Interface mutations in a minibinder against Pseudomonas DinB

The target is the damage-inducible protein DinB from Pseudomonas.

Target sequence: MNYFLAQALNNQWANHRLLDACAQLSEAEYEAPRTGFFPSIQATLCHILEVDRYYLTALEGDRDGQIKDFSETLAFAQLKQSQTQTDQRLVAFCETLREKDLARCVELVRVDDVVRERIDRLLLHLFEHQIHHRGQVHSMLSGTGIKPPQLDEFFLDCDRTFRQDEEQQLQFNETTVWQDYRPD

Starting binder sequence: GRERRLREIEEGLKEIIEAIEKLAEDPNPSRRELIKLARAALDLIKEAEYEYKYPIFQALKEAFEEAARKNPKFEDAFKRFVAAFAIDN

Folding the sequences together gives this model.
């Protein structure tokens, strides 16, 4: 069972829901000052994307590309396109993972050095970071006219009827996510 | 107390911004000096209370960004500073 692929697919699905909800915001609502560590929905979503790209670029073995895009503030359409593309890259990376790859290290560019970190630990941190900040955006949506979407389902069988349209749109389902896993 | 800690953070912020501005005038700043400024900036943010971390980051980011516009040697330090703040949060 490749649990990292399952999480990457769930991450893509959670971002699909969040971004579909955020697409209903006006530009003013997207940019508006709100309570949180980051000052707006825009700032929080751009932060998620920046960190995703950093980790994914490192996981892909590209040292020089890791820090290129951190200073950008994106309009929503550009953010959605970039996050969708990044989520697809993350799924593709996780599709290539084998058990022997998990302990392999990649290089991370830091402010004053380059450090090495295991692939499995970076992926766990990426997913934790995504969940954390998606929760912040979910909370900020409560201050808008947009109903915050359900983000923590993780493709359970009991919820299938609520996600059928999304499964067609994203072209995967619980069989893809769980990889036909049969525990002993 | 809290007022004294705030004054110390504000003084540190001013000192770092002034150092960035001065080093930006140097046509050939050393990489070591540039990275030391970025580290000092990150350390100041770490010491600040939660509600001031992002505003301090913004002020420092603007100073580094302006320095990088004037002096291309700052570009790597600026990018490393912004990335390090993001990764920590």
């Amino acid at each position: 069972m490749n649990y990292f692929l399952a999480q990457a697919l769930n991450n893509q699905w959670a971002n699909h829901r969040l971004l579909d909800a955020c697409a209903q915001l006006s530009e003013a609502e997207y940019e508006a000052p709100r309570t949180g560590f980051f000052p707006s929905i825009q700032a929080t979503l751009c932060h998620i994307l920046e960190v995703d790209r950093y980790y994914l670029t490192a996981l892909e073995g590209d040292r020089d590309g890791q820090i290129k895009d951190f200073s950008e503030t994106l309009a929503f359409a550009q953010l959605k396109q970039s996050q969708t593309q990044t989520d697809q890259r993350l799924v593709a990376f996780c599709e290539t993972l084998r058990e022997k790859d998990l302990a392999r290290c990649v290089e991370l560019v830091r402010v004053d050095d380059v450090v090495r970190e295991r692939i499995d630990r970076l992926l766990l941190h990426l997913f934790e970071h995504q969940i954390h900040h998606r929760g912040q955006v979910h909370s900020m949506l409560s201050g808008t006219g947009i109903k915050p979407p359900q983000l923590d389902e993780f493709f359970l069988d009991c919820d299938r009827t609520f996600r059928q349209d999304e499964e067609q749109q994203l072209q995967f389902n619980e069989t893809t996510v769980w990889q036909d896993y049969r525990p002993d | 107390g809290r007022e004294r800690r705030l004054r110390e953070i504000e003084e540190g912020l001013k000192e770092i911004i002034e150092a960035i501005e001065k080093l930006a005038e140097d046509p050939n700043p050393s990489r070591r000096e540039l990275i030391k400024l970025a580290r000092a900036a990150l350390d100041l943010i770490k010491e600040a209370e939660y509600e001031y971390k992002y505003p301090i980051f913004q002020a420092l980011k603007e100073a580094f960004e302006e320095a990088a516009r004037k002096n291309p040697k700052f570009e790597d330090a600026f990018k490393r500073f912004v990335a390090a703040f993001a990764i920590d949060n």

The structures and binding effects described here are all computed estimates, which only experiment could confirm.

(1) With the starting design as the parent, D76N/A86V is predicted to be deleterious. Binder D76 only grazes target I67, and N76 has no steady contact, while V86 rests on target F70 as the alanine did. Binder A83 loses target I67, and new hydrogen bonds to target E72 and H129 apparently do not compensate. The two mutations cannot be judged separately, and neither is kept.

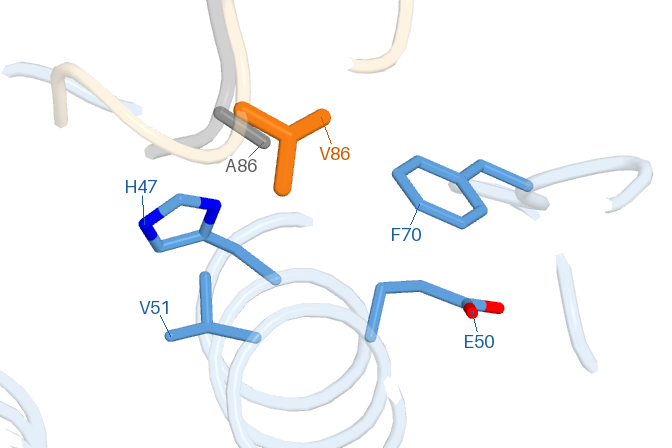
A86V beside target H47, E50, V51 and F70, with the old side chain in gray, the new one in orange and target residues in blue. These views use one predicted model apiece and draw its polar contacts as dashes; the text counts only contacts that most of the models share.

(2) F78K/A86V leaves predicted binding essentially unchanged. Binder position 78 trades packing against target S71 for a salt bridge with D69, and V86 reaches target H47 as well as F70. However, binder E75 now lies close to the like-charged target D69, and binder A83 again loses target I67. Gains and losses may cancel, and the parent stays.

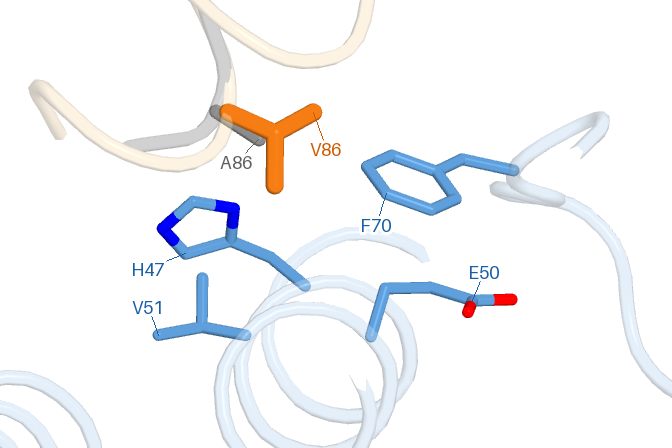
A86V with target H47, E50, V51 and F70.

(3) Y50→V, in the binder's third helix, is predicted to be neutral and is not adopted. Valine lies against target F37 just as tyrosine does, which suggests that this contact does not require an aromatic ring.

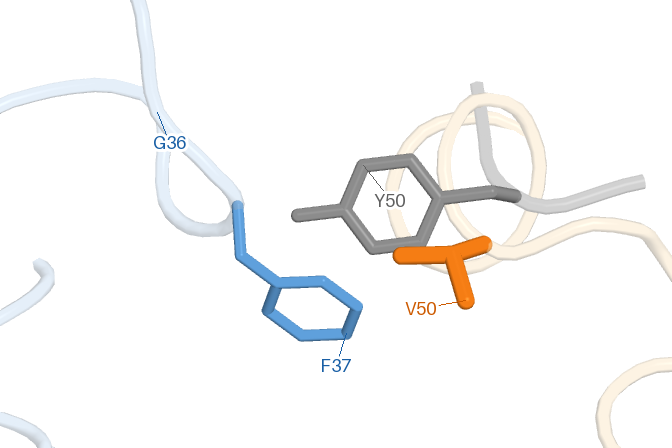
Y50V next to target G36 and F37.

(4) The calculation neither favors nor disfavors V82→I, in the fourth helix. Both branched hydrophobic side chains sit against target F70. The extra carbon finds no new partner, and the parent is retained.

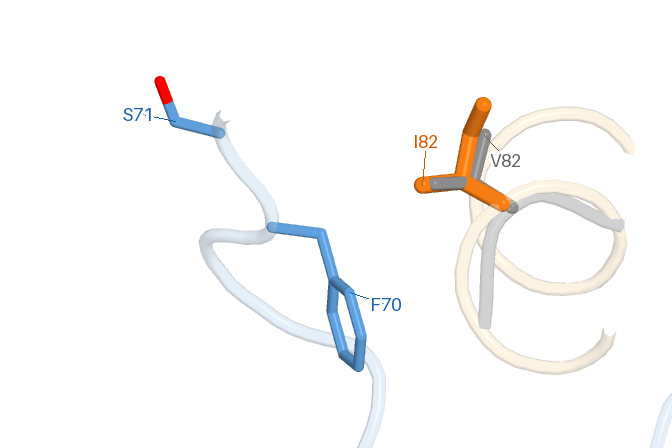
V82I with target F70 and S71.

(5) Y54H/F78Q is strongly disfavored by the calculation. In the parent, binder Y54 lies against target F38 and P39, and binder F78 against target S71; neither replacement holds a steady contact. Binder Y50 and K53 also leave target F37, which meets binder E51 and Y52 instead. Exchanging two large aromatic side chains for smaller polar ones appears to shift the binder on this hydrophobic loop, although the share of each mutation is unknown. Both are discarded.

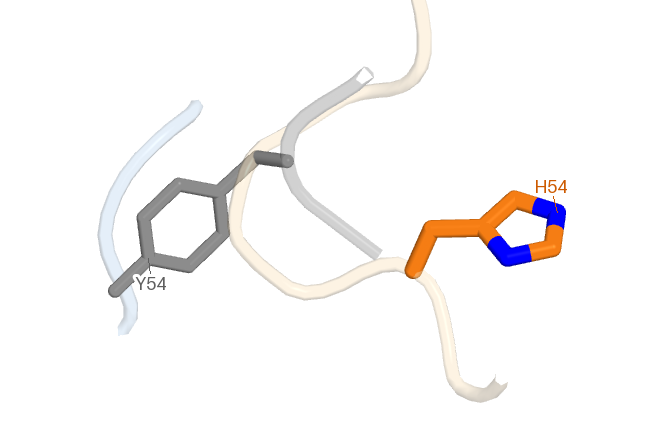
Y54H, with the old binder laid onto the new pose and no target residue near enough to draw.

(6) With A84→G, predicted binding is improved, and this design becomes the parent. The alanine, in the fourth helix, only brushes target V111, and glycine makes no steady contact. The backbone of the binder's terminal N89, already hydrogen bonded to target H47 and H133, gains a bond to H129. Removing the methyl group may let the end of the helix settle differently, an indirect effect that the local contacts cannot confirm.

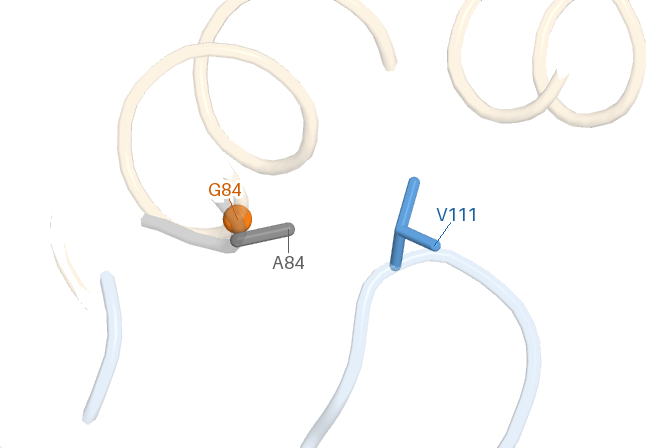
A84G near target V111.

(7) F85I/A86V greatly reduces predicted binding and is rejected. Binder F85 rests against target F37, whereas I85 finds no lasting partner. V86 keeps the parent's contacts with target E50 and F70 and adds V51. Losing the aromatic pairing is a plausible cause, but two adjacent β-branched residues may also strain the helix, and this trial does not separate the effects.

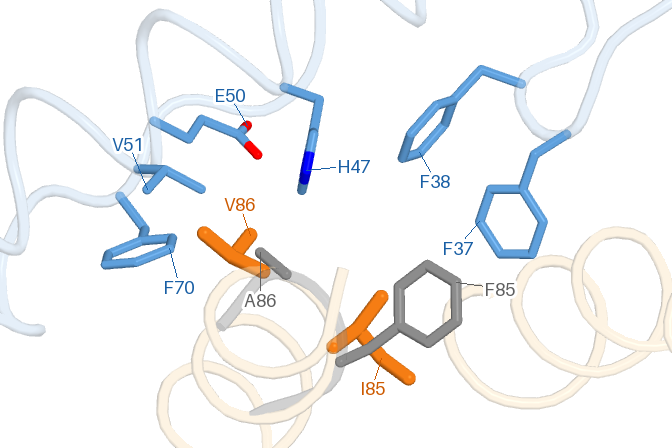
A86V and F85I among target F37, F38, H47, E50, V51 and F70.

(8) K61W/F85Q is predicted to be strongly deleterious, so the parent stands. Before mutation, binder K61 has only a glancing contact with target S71, and binder F85 meets target F37. The mutant cannot be placed reliably on the target, so its contacts cannot be interpreted. A second large loss on replacing F85 hints that this ring matters, though the bulky tryptophan could contribute.

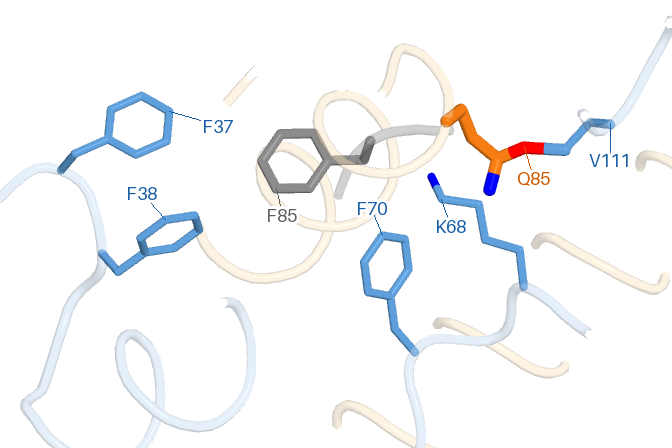
F85Q with target F37, F38, K68, F70 and V111.

(9) For V82→Q, predicted binding is about the same as the parent's. Valine's packing against target F70 and S71 gives way to a hydrogen bond with the F70 backbone. Binder K79 gains target K68, while binder A83 loses target I67. The exchange seems roughly even, and it is not carried forward.

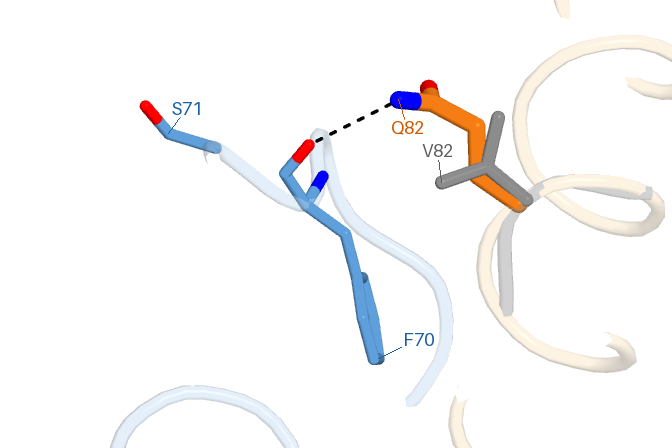
V82Q beside target F70 and S71.

(10) I87→V, near the end of the fourth helix, is predicted to be neutral. The shorter side chain still lies against target Y54 and also touches R110, while binder N89 loses its hydrogen bond to target H129. That bond alone is therefore unlikely to explain the gain in trial 6. The parent keeps its isoleucine.

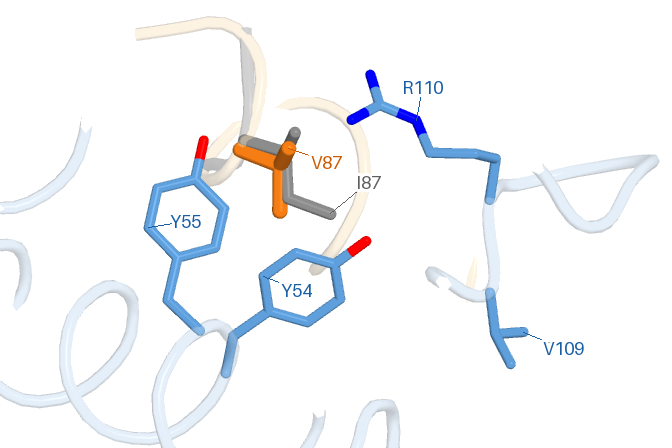
I87V with target Y54, Y55, V109 and R110.

(11) The calculation disfavors V82I/I87M, and the pair is dropped. Binder I82 holds target F70 but loses S71, M87 meets target Y54 and R110, and binder K79 gains contacts with target I67 and K68. These contacts do not readily explain the loss. Since V82→I is neutral in the starting design, suspicion falls on methionine, whose long, flexible chain may fit position 87 less well than a compact branched one.

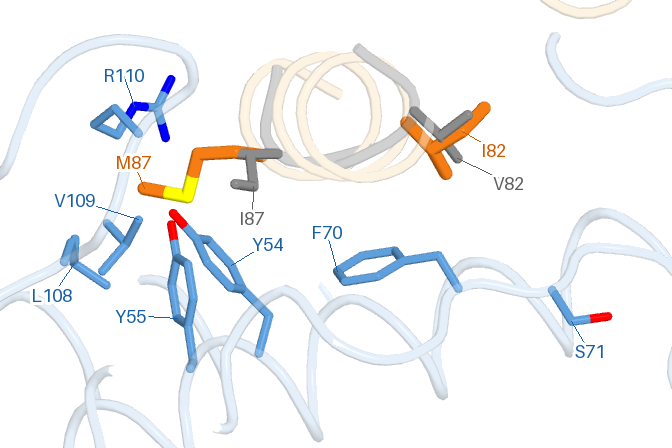
I87M and V82I with target residues including Y54, F70, S71 and R110.

(12) Predicted binding is reduced by R39E/Y50P. In the second helix, binder R39 forms a salt bridge with target D112; glutamate still touches target V111 and D112 but places one negative charge beside another. Proline at binder position 50 scarcely reaches target F37 and may distort the third helix. Either mutation could account for the loss, and neither is retained.

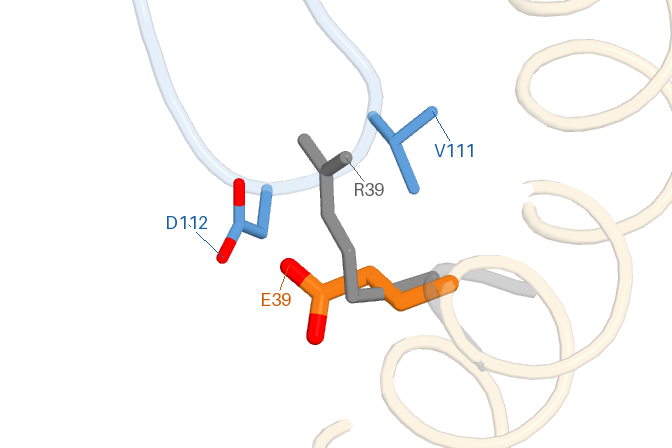
R39E next to target V111 and D112.

(13) R80A/I87V is predicted to be deleterious and is set aside. Binder R80 hydrogen bonds to the backbone of target R110 and V111, whereas alanine preserves only the packing against V111. Binder V87 stays on target Y54. Because I87→V alone is neutral in this same parent, the loss probably comes from removing the arginine, whose guanidinium group is well suited to binding backbone carbonyls.

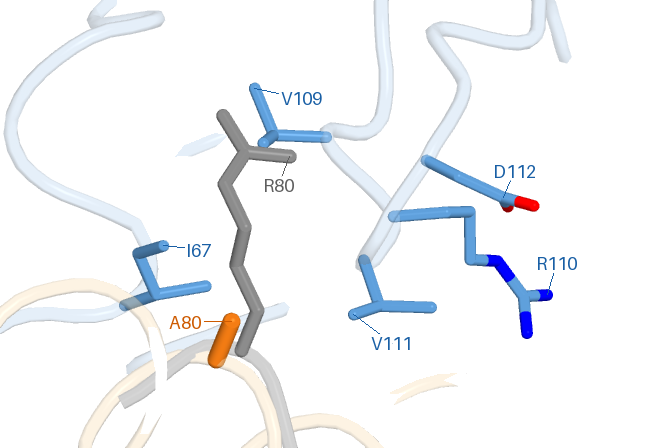
R80A with target I67, V109, R110, V111 and D112.

(14) R32→K leaves predicted binding effectively unchanged. Neither side chain at this second-helix position makes a steady contact with the target, and the positive charge is conserved, so there is little for the interface to register. The parent remains as it is.

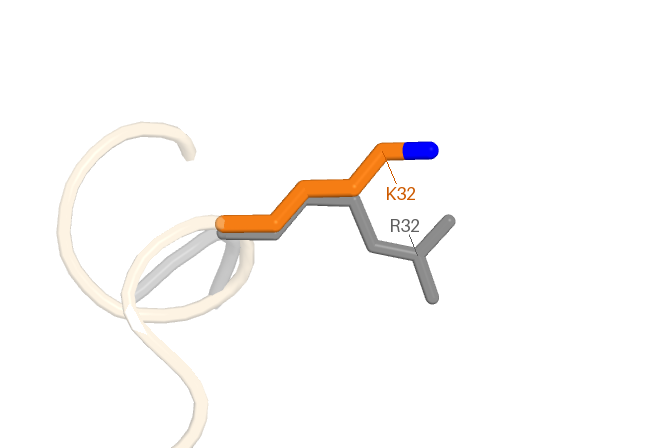
R32K, with no target residue close enough to draw.

(15) K79→F, in the fourth helix, is disfavored by the calculation and is not kept. Lysine in this parent only skims target I67, and phenylalanine does no more, so the ring gains no appreciable packing. Binder N89 loses its bond to target H129, but the same loss is tolerated in trial 10. The contacts leave this result largely unexplained.

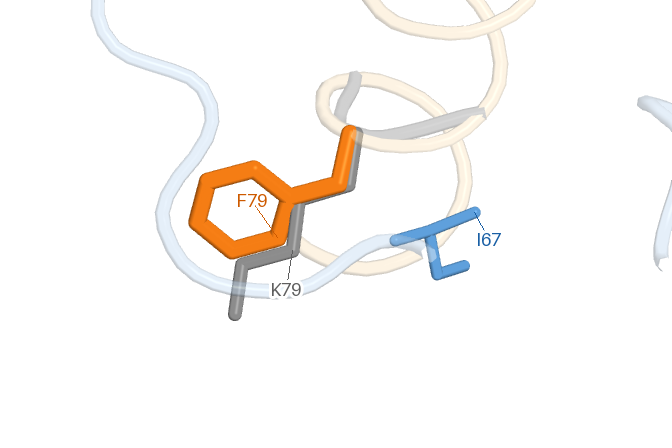
K79F near target I67.

(16) A86→Y is predicted to be neutral. Alanine touches target E50 and F70, and tyrosine adds target H47, V51 and E72, with a hydrogen bond to E72. Binder K79 also forms a salt bridge with target D69. The site evidently has room for a large ring, but the cost of burying polar groups may offset the added contacts. Alanine is retained.

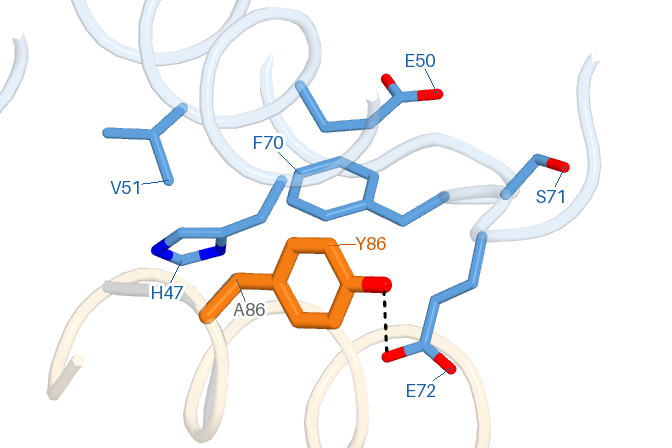
A86Y among target H47, E50, V51, F70, S71 and E72.

(17) V82Q/A83M is predicted to be beneficial, and both mutations pass into the new parent. Binder A83 touches target I67 and F70, whereas methionine reaches target Y54, F70 and R110. Binder Q82 stays against target F70, and binder K79 gains target I67 and K68. As V82→Q alone is neutral in trial 9, methionine probably supplies the gain by filling space between the target's aromatic rings, although it may depend on the neighboring glutamine.

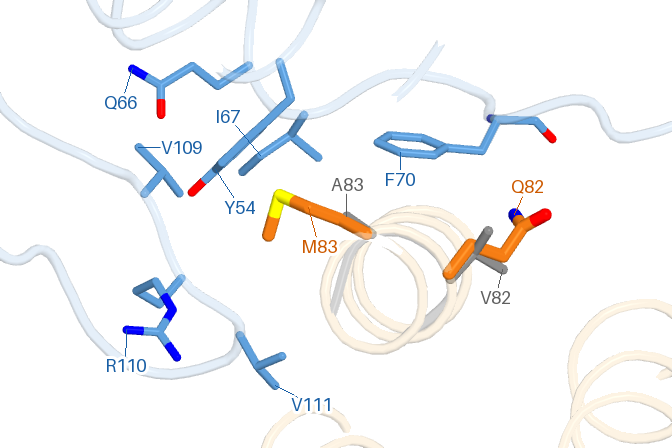
A83M and V82Q with target residues including Y54, I67, F70 and R110.

(18) With Y50D/I87V, predicted binding is essentially unchanged, and the parent is kept. Binder D50 makes only marginal contact with target F37, while V87 preserves the contact with target Y54. Together with trial 3, this suggests that the packing of binder Y50 contributes little.

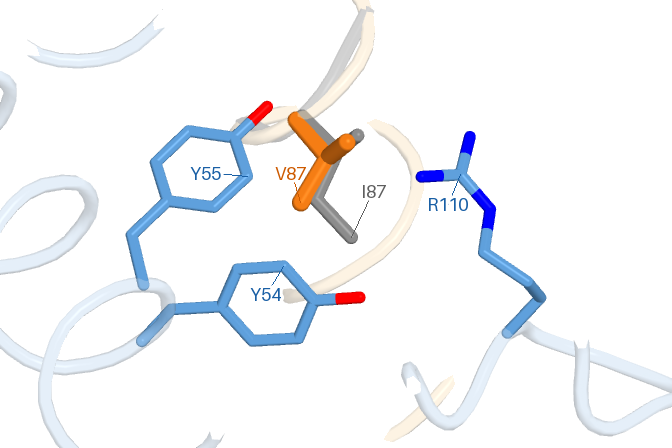
I87V beside target Y54, Y55 and R110.

The best design overall comes from trial 17 and carries V82Q/A83M/A84G. Its predicted binding is improved over the starting design, and its interface is modelled with confidence.

Final binder sequence: GRERRLREIEEGLKEIIEAIEKLAEDPNPSRRELIKLARAALDLIKEAEYEYKYPIFQALKEAFEEAARKNPKFEDAFKRFQMGFAIDN

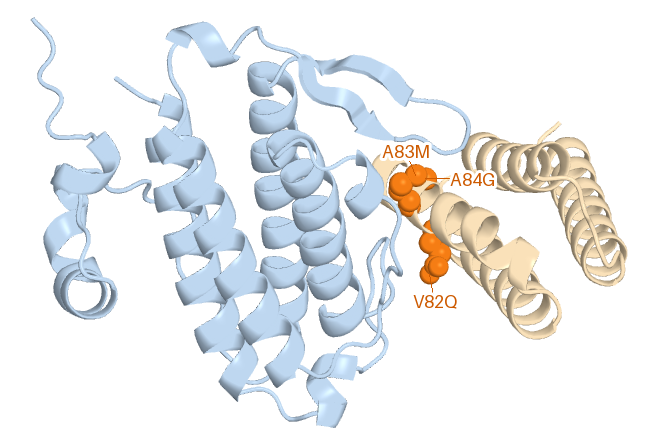
The final complex, with the target in pale blue, the binder in pale orange and the side chains that differ from the start as orange spheres.

The predictions favor a binder that covers two hydrophobic regions of DinB and holds the loop from target R110 to D112 with polar contacts. At target F37, F38 and P39, they favor keeping aromatic side chains at binder positions 54 and 85. Every large predicted loss involves replacing one of these, though always alongside another mutation. Around target Y54 and F70, the preferred arrangement is a long hydrophobic methionine at binder position 83, glycine at 84 and a compact branched residue, isoleucine or valine, at 87. At the loop, it is binder R80 for hydrogen bonds to the backbone and, less certainly, binder R39 opposite target D112. The backbone of binder N89 completes the modelled interface at target H47, H129 and H133.

Binder positions 50, 82 and 86 accept more varied side chains, but extra contacts there do not by themselves improve predicted binding. The calculations argue against removing R80 or placing phenylalanine at binder position 79. On the weaker evidence of paired mutations, they also argue against losing the rings at 54 and 85, an acid facing target D112, proline within the third helix and methionine at 87.